# Reshaping a nanobody against VapC

The nanobody covers a patch of the bacterial ribonuclease VapC where helices and loops bring hydrophobic side chains together with arginines and aspartates. The structures here are modeled, and every effect on binding is a prediction rather than a measurement.

Target sequence: MIAVDTNVLVRVLVDDPGQPAQIKAARTRVRHAKEVFVPQIVQAETVWVLESAYGLNKPAILDVLEHLLHNKAFVLQDDAIFQKALAAYRIGNADFADYLILAECQSADYELVTFDKRLAKAPGVTPIQP

Starting nanobody: QVQLQESGGGLVQPGSSLRLSCAASGFTFDDHFMAWVRQAPGKGPEWVSSIESEGWLIWYATSVKGRFSISRDNPSKTLYLQMNSLRPEDSAVYYCARALILAGSGRPGYRGQGTQVTVSS

Predicted starting complex, target first:
Amino acid sequence: MIAVDTNVLVRVLVDDPGQPAQIKAARTRVRHAKEVFVPQIVQAETVWVLESAYGLNKPAILDVLEHLLHNKAFVLQDDAIFQKALAAYRIGNADFADYLILAECQSADYELVTFDKRLAKAPGVTPIQP
Amino acid sequence: QVQLQESGGGLVQPGSSLRLSCAASGFTFDDHFMAWVRQAPGKGPEWVSSIESEGWLIWYATSVKGRFSISRDNPSKTLYLQMNSLRPEDSAVYYCARALILAGSGRPGYRGQGTQVTVSS
């Protein structure tokens, strides 16, 4: 089992022919390892890359996240936290990274405060008014 | 020019099996993710399964997982879908497509004409 950064993981998840040598190297290494560890920071950054660089909408992002959770090729750091964040992301309107933060704060029994009105709709979150 | 030609559809009874094929040309098949997408009458397109370029990493829609099997043969530039335990709700036109990501529909304008699968008693 190997760990992957965001660039390697994206090369596995997305068919982008722009750098064929780097793409083949990444996919070959992941294939030979059979399982890859996905750090929590990489989980969040991957969603941002898929949205901002590849223009994926939320239904497509949800499909990717479900795949990461249930495919045996991927071993997620703190998979219980990832599952909580995914459940909240399905019904909420904030970014996936915000729901990862929320799930960690809930697990540690901390109140989360935010300026983001969308995130503040979730249980356990307190808005800060300017 | 990208060309995809699906075949192997038909009329079958519930519980039957079918194997769909897709012949690909006009691009480097070996370097691309491929997908099956289906469309039932009066419904939008539904993603069925995707397979990465080497055939190792595979995704399935929940509705078909455990019953359908996607595969590819890169030497013959052919994509396959083995459909087992077919149900009436599997009735649709099935399309072969290039996929941008392992989950989701293929690229616009890059699917074939489709092959009809009809499951009825």

Numbering is sequential along each chain, with no antibody scheme. All changes are in the binder, and each variant is compared with the working design, the best so far.

## W56→F

What does a smaller ring do in CDR2?

Prediction: Affinity decreases. Binder W56 lies against target V30, R31 and A73. Phenylalanine offers less surface, but this variant has no reliable pose to show what is lost.

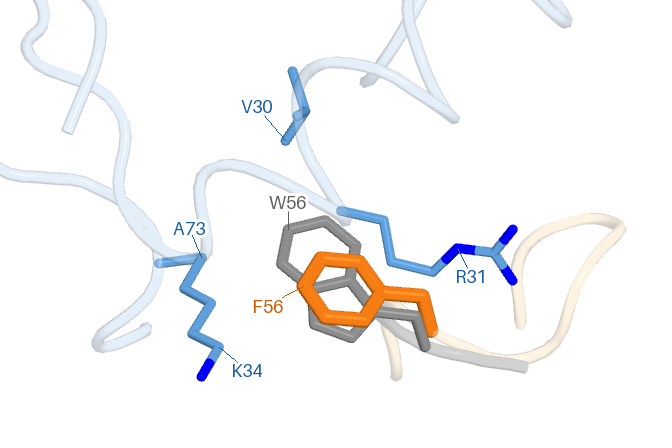
W56→F near target V30, R31, K34 and A73, with the old side chain gray, the new one orange and target residues blue. These views use one predicted model apiece and draw its polar contacts as dashes; the discussion ignores those that don't recur across predictions.

## F33→W + L102→Y + R107→Y

How do three large aromatics fare?

Prediction: Affinity decreases sharply. Binder F33 contacts target L13, V14, D15 and R27, while binder L102 bonds to the L13 backbone. Binder R107 has no steady partner. Crowding is plausible, though the variant cannot be placed confidently.

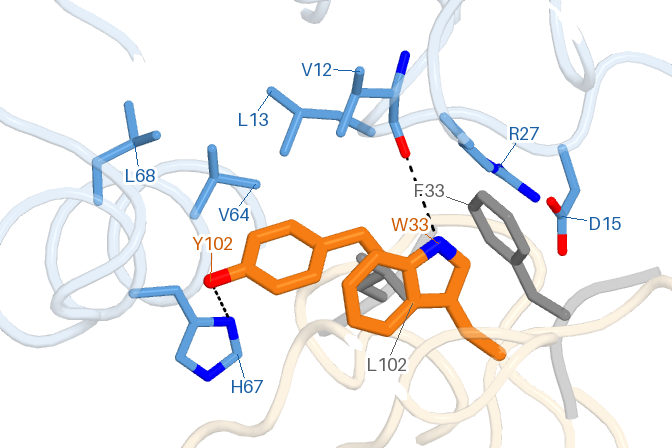
F33→W and L102→Y near target L13, D15, R27 and H67.

## F33→M + E54→W + L100→I

What follows from changing all three CDRs?

Prediction: Affinity decreases. Tryptophan cannot keep binder E54's salt bridge to target R31, and the other changes alter side chains touching target V14. With the new pose uncertain, their effects cannot be separated.

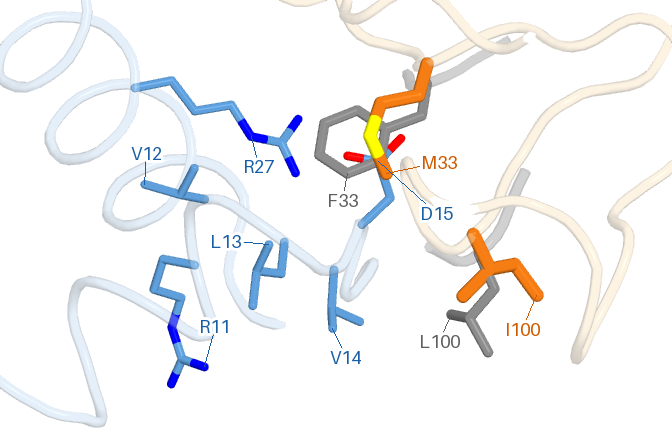
F33→M and L100→I near target V14, D15 and R27.

## W56→F + I58→Q + L100→V

What if the smaller ring comes with glutamine and valine?

Prediction: A large decrease in affinity follows. Binder I58 hydrogen-bonds through its backbone to target N71, and the other changes trim side chains touching target V30 and V14. No dependable pose shows which matters.

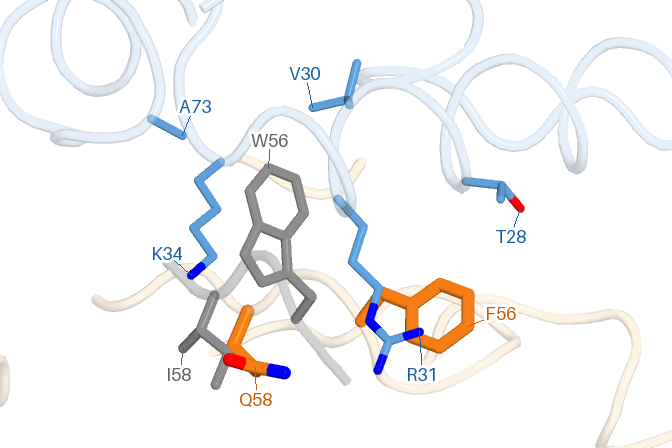
W56→F and I58→Q near target V30, R31 and A73.

## G109→Y

Does adding a ring in CDR3 matter?

Prediction: Affinity is about the same. Neither residue makes steady contact with the target, and the working design keeps glycine.

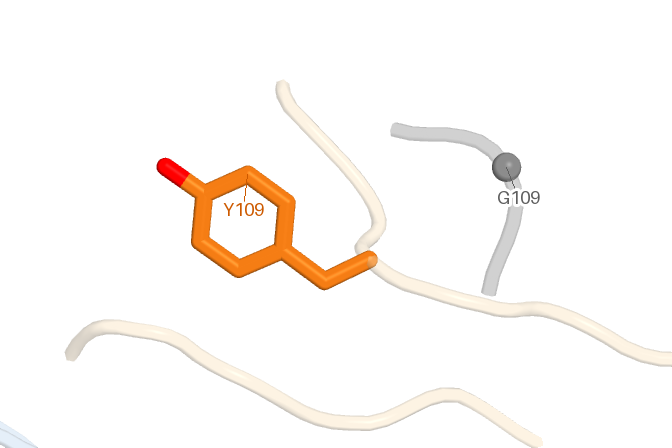
G109→Y, with the old binder laid onto the new pose and no target residue close enough to draw.

## H32→Y

How does tyrosine compare with histidine in CDR1?

Prediction: Affinity decreases greatly. Binder H32 rests against target D15 and hydrogen-bonds to it. The longer tyrosine may not suit that geometry, but its placement is unresolved.

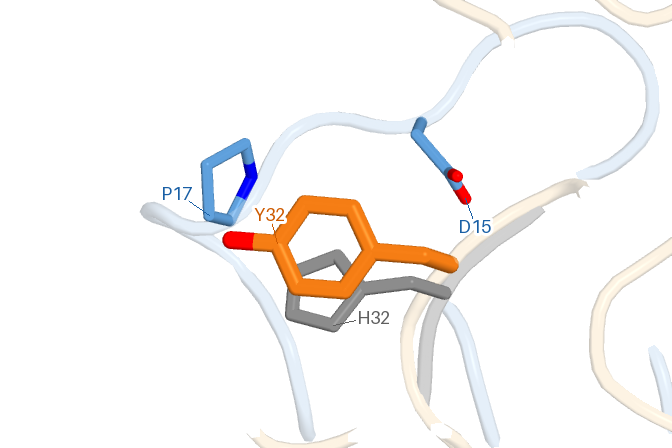
H32→Y near target D15 and P17.

## F33→I + L100→I

What do two isoleucines do?

Prediction: Affinity increases, and this becomes the working design. Binder I33 gives up target L13 but still touches V14, D15 and R27. Binder I100 loses contact with V14, and both positions keep their backbone bonds to D15. Binder E54 now meets target R27, suggesting that the branched side chains let the loops settle differently.

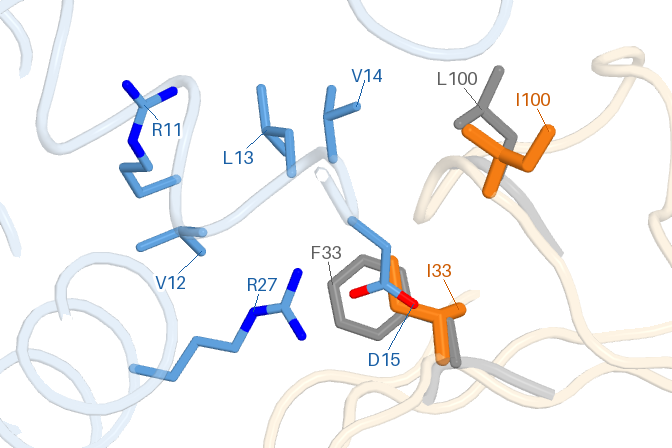
F33→I and L100→I near target L13, V14, D15 and R27.

## E52→Q + L102→W

What happens when a charge goes and bulk arrives?

Prediction: Affinity decreases steeply. Binder E52 grazes target R27, while binder L102 nestles against target L13 and bonds to its backbone. Lost attraction or crowding could be responsible, but the new pose is too uncertain to tell.

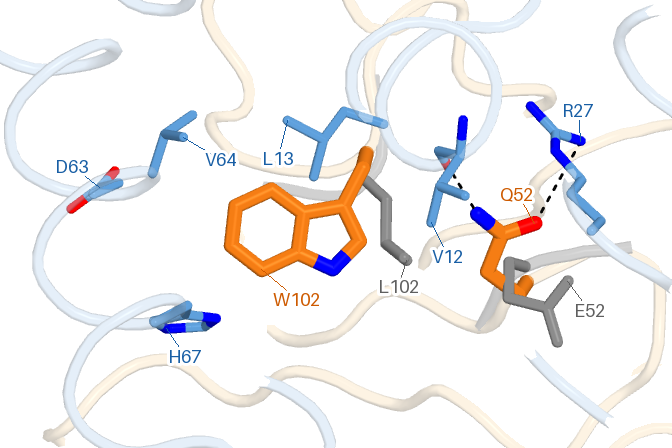
E52→Q and L102→W near target L13, R27, V64 and H67.

## W56→F

How does the smaller ring fare alongside the isoleucines?

Prediction: Affinity increases, and the change is kept. Binder F56 retains target V30, R31 and K34 but lets go of A73, and binder I58 loses its backbone bond to target N71. These losses do not explain the gain. The same change lowers predicted affinity in the starting nanobody, so its value depends on the surrounding sequence.

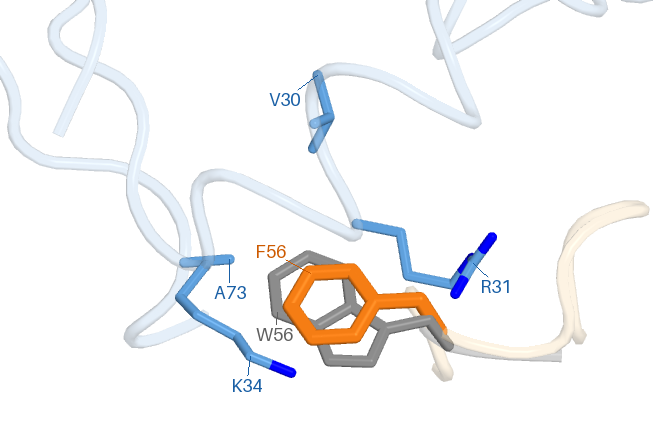
W56→F near target V30, R31, K34 and A73.

## H32→Y + G109→Y

What do these tyrosines do together?

Prediction: Affinity is essentially unchanged, and neither is kept. Binder H32 now only brushes target D15, as does Y32, so there may be little to lose. Binder Y109 has no steady partner. Binder L102 replaces W47 against target H67, and binder W59 leaves target N71.

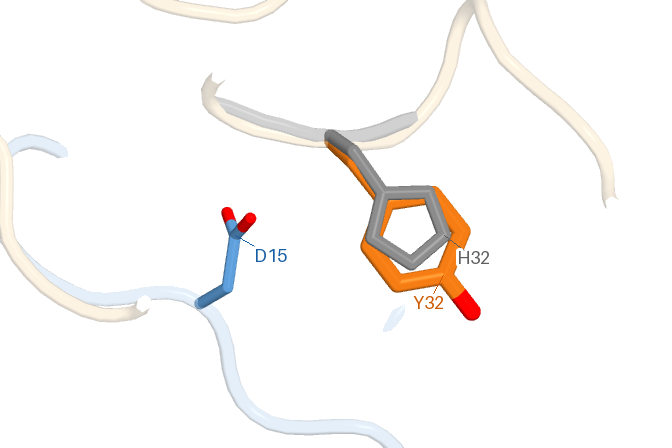
H32→Y near target D15.

## A99→P + I101→V + G109→Y

How does CDR3 respond to three changes?

Prediction: Affinity increases, and all three enter the working design. Binder V101 keeps target L56 but releases V14. Binder P99, like alanine, skims target D15, while Y109 still lacks a steady contact. Binder E54 gains a hydrogen bond to target T28, and the previous variant's shifts at target H67 and N71 recur. Proline may stiffen the loop, but no single change can take the credit.

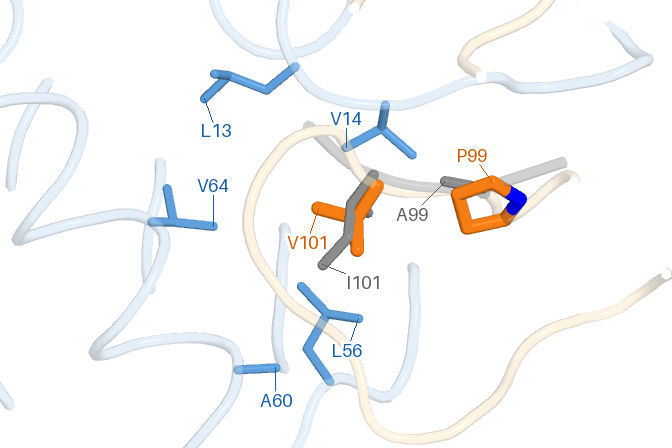
A99→P and I101→V near target L13, V14, L56 and V64.

## S53→D

What does a negative charge do beside target R27?

Prediction: Affinity decreases. Binder S53's hydrogen bond to R27 becomes a salt bridge, and binder D31 gains one to target K24. However, binder E52 and E54 stop resting against R27, and E54 loses its bond to target T28. A third consecutive acid may disturb more than the new contacts repay.

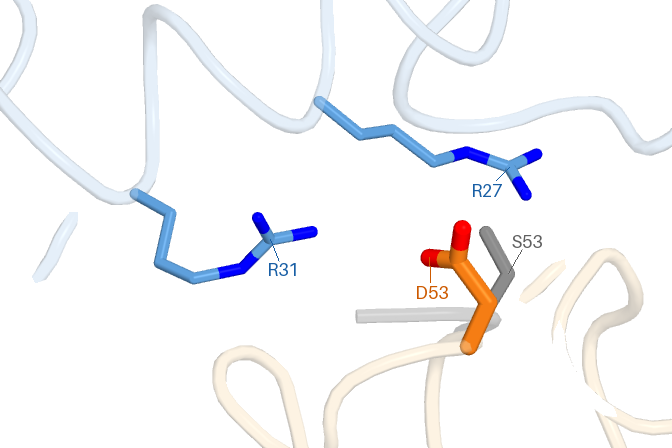
S53→D near target R27 and R31.

## I33→F

What if the original ring returns to CDR1?

Prediction: Affinity decreases sharply. Binder F33 regains target L13, and binder H32 again bonds to target D15. Yet binder E52 and E54 lose their packing against target R27, and the bond to target T28 disappears. The ring seems to favor its own loop at CDR2's expense.

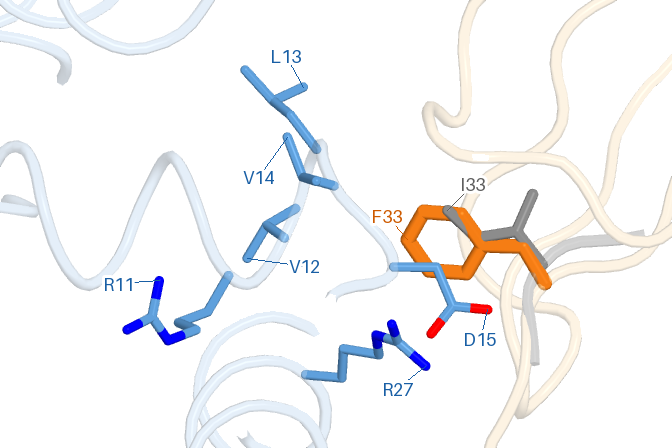
I33→F near target L13, V14, D15 and R27.

## E54→Y + F56→W

How does CDR2 take more aromatic bulk?

Prediction: Affinity decreases. Binder Y54 still bonds to target T28 and touches R27 and R31, but the R31 salt bridge is gone. Binder W56 trades target K34 for A73, and binder E52 slips off R27. Lost charge pairing may contribute.

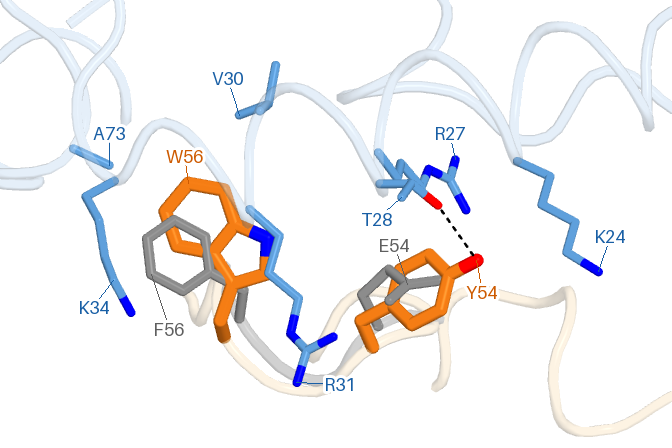
E54→Y and F56→W near target R27, T28, R31 and K34.

## F56→W + I100→L + V101→T

What do two reversions and a threonine do?

Prediction: There is a large decrease in affinity. Binder W56 holds only target R31, losing V30 and K34, and binder E52 leaves target R27. Binder L100 and T101 both reach target V14, but threonine brings a hydroxyl to hydrophobic V14 and L56, a possible cost.

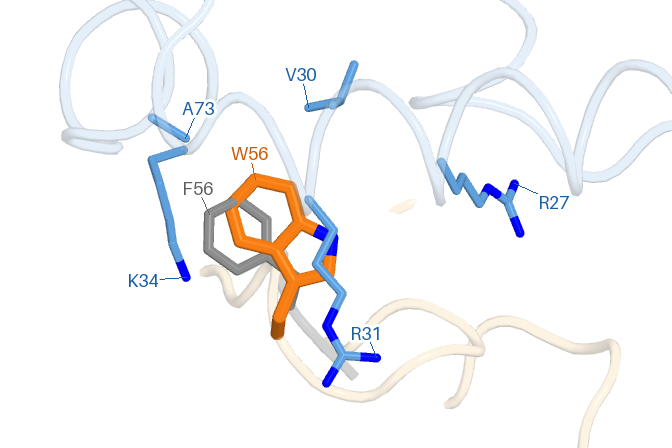
F56→W near target V30, R31, K34 and A73.

## L57→F

What does a ring do at a loosely fitting position?

Prediction: Affinity decreases greatly. Binder L57 lightly touches target V12, V30, N71, A73 and F74. Phenylalanine presses against V12, V30 and A73, but binder E54 loses its hold on target R27 and T28. Filling this space may displace the loop.

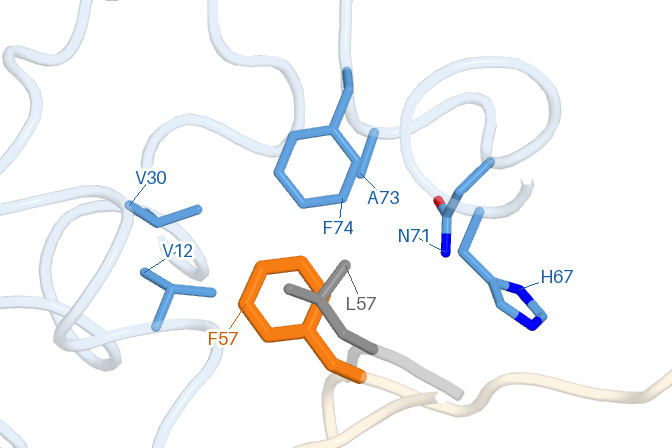
L57→F near target V12, V30, A73 and F74.

## D31→G + F56→W + V101→I

What if glycine accompanies two larger side chains?

Prediction: Affinity decreases steeply, and the contacts do not explain why. Binder position 31 still grazes target D15 and R27, binder W56 adds target A73, and binder I101 keeps target L56.

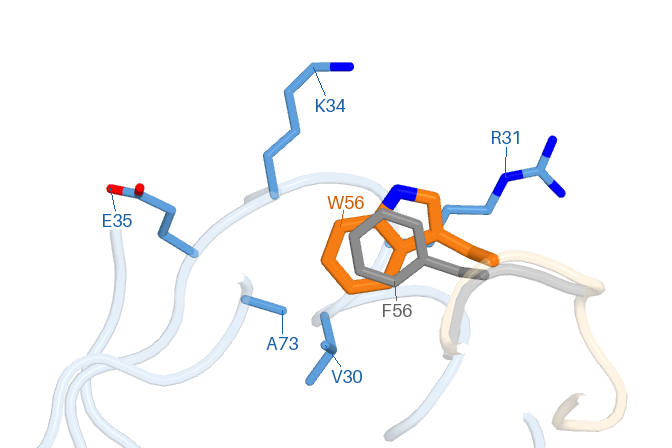
F56→W near target V30, R31, K34 and A73.

## E52→Y

How does tyrosine compare with glutamate here?

Prediction: A large decrease in affinity results. Binder E52 lies against target R27. Tyrosine removes a complementary charge and adds bulk, and either could matter, but no trustworthy pose emerges.

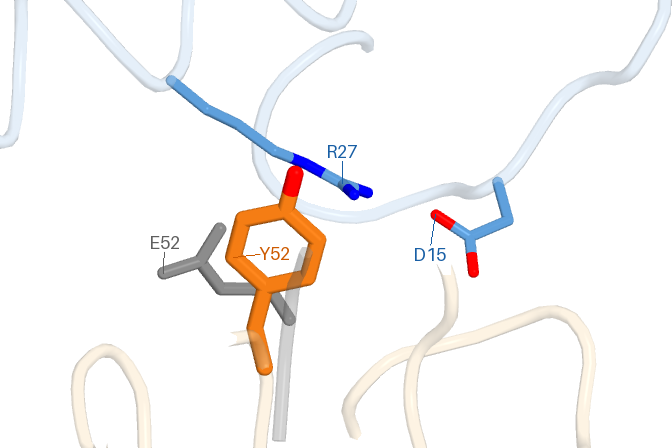
E52→Y near target D15 and R27.

## The final design

The best design carries F33→I + W56→F + A99→P + L100→I + I101→V + G109→Y. Its predicted affinity is far above the starting nanobody's, and its interface is modeled with moderate confidence.

Final sequence: QVQLQESGGGLVQPGSSLRLSCAASGFTFDDHIMAWVRQAPGKGPEWVSSIESEGFLIWYATSVKGRFSISRDNPSKTLYLQMNSLRPEDSAVYYCARPIVLAGSGRPYYRGQGTQVTVSS

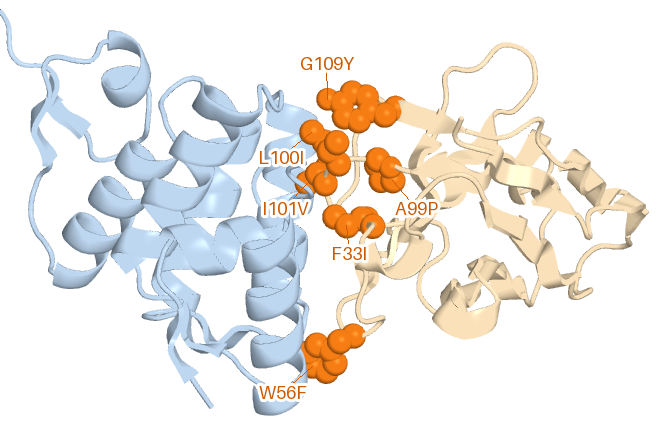
The final complex, with the target pale blue, the binder pale orange and side chains that differ from the start as orange spheres.

## What does VapC want from a binder?

The predictions favor a polar CDR2 facing target R27, T28 and R31. Binder E52 lies against R27, the small, neutral S53 hydrogen-bonds to it, and E54 bonds to T28 while pairing with R31.

Around this, they favor hydrophobic side chains of modest size: binder I33 against target V14, D15 and R27, and, once I33 and I100 are present, binder F56 against target V30, R31 and K34. Binder I100 and L102 make backbone bonds to target D15 and L13. Binder V101 covers target L56, binder W59 and L102 meet target H67, and binder A103 sits against target D63 and V64.

The predictions argue against aromatics at binder positions 33, 52 and 57, and against another acid at 53. Aromatics at 54 and 102 also fare poorly, though only tested alongside other changes. Extra contacts appear to be a poor trade when they loosen CDR2's fit around target R27 and T28.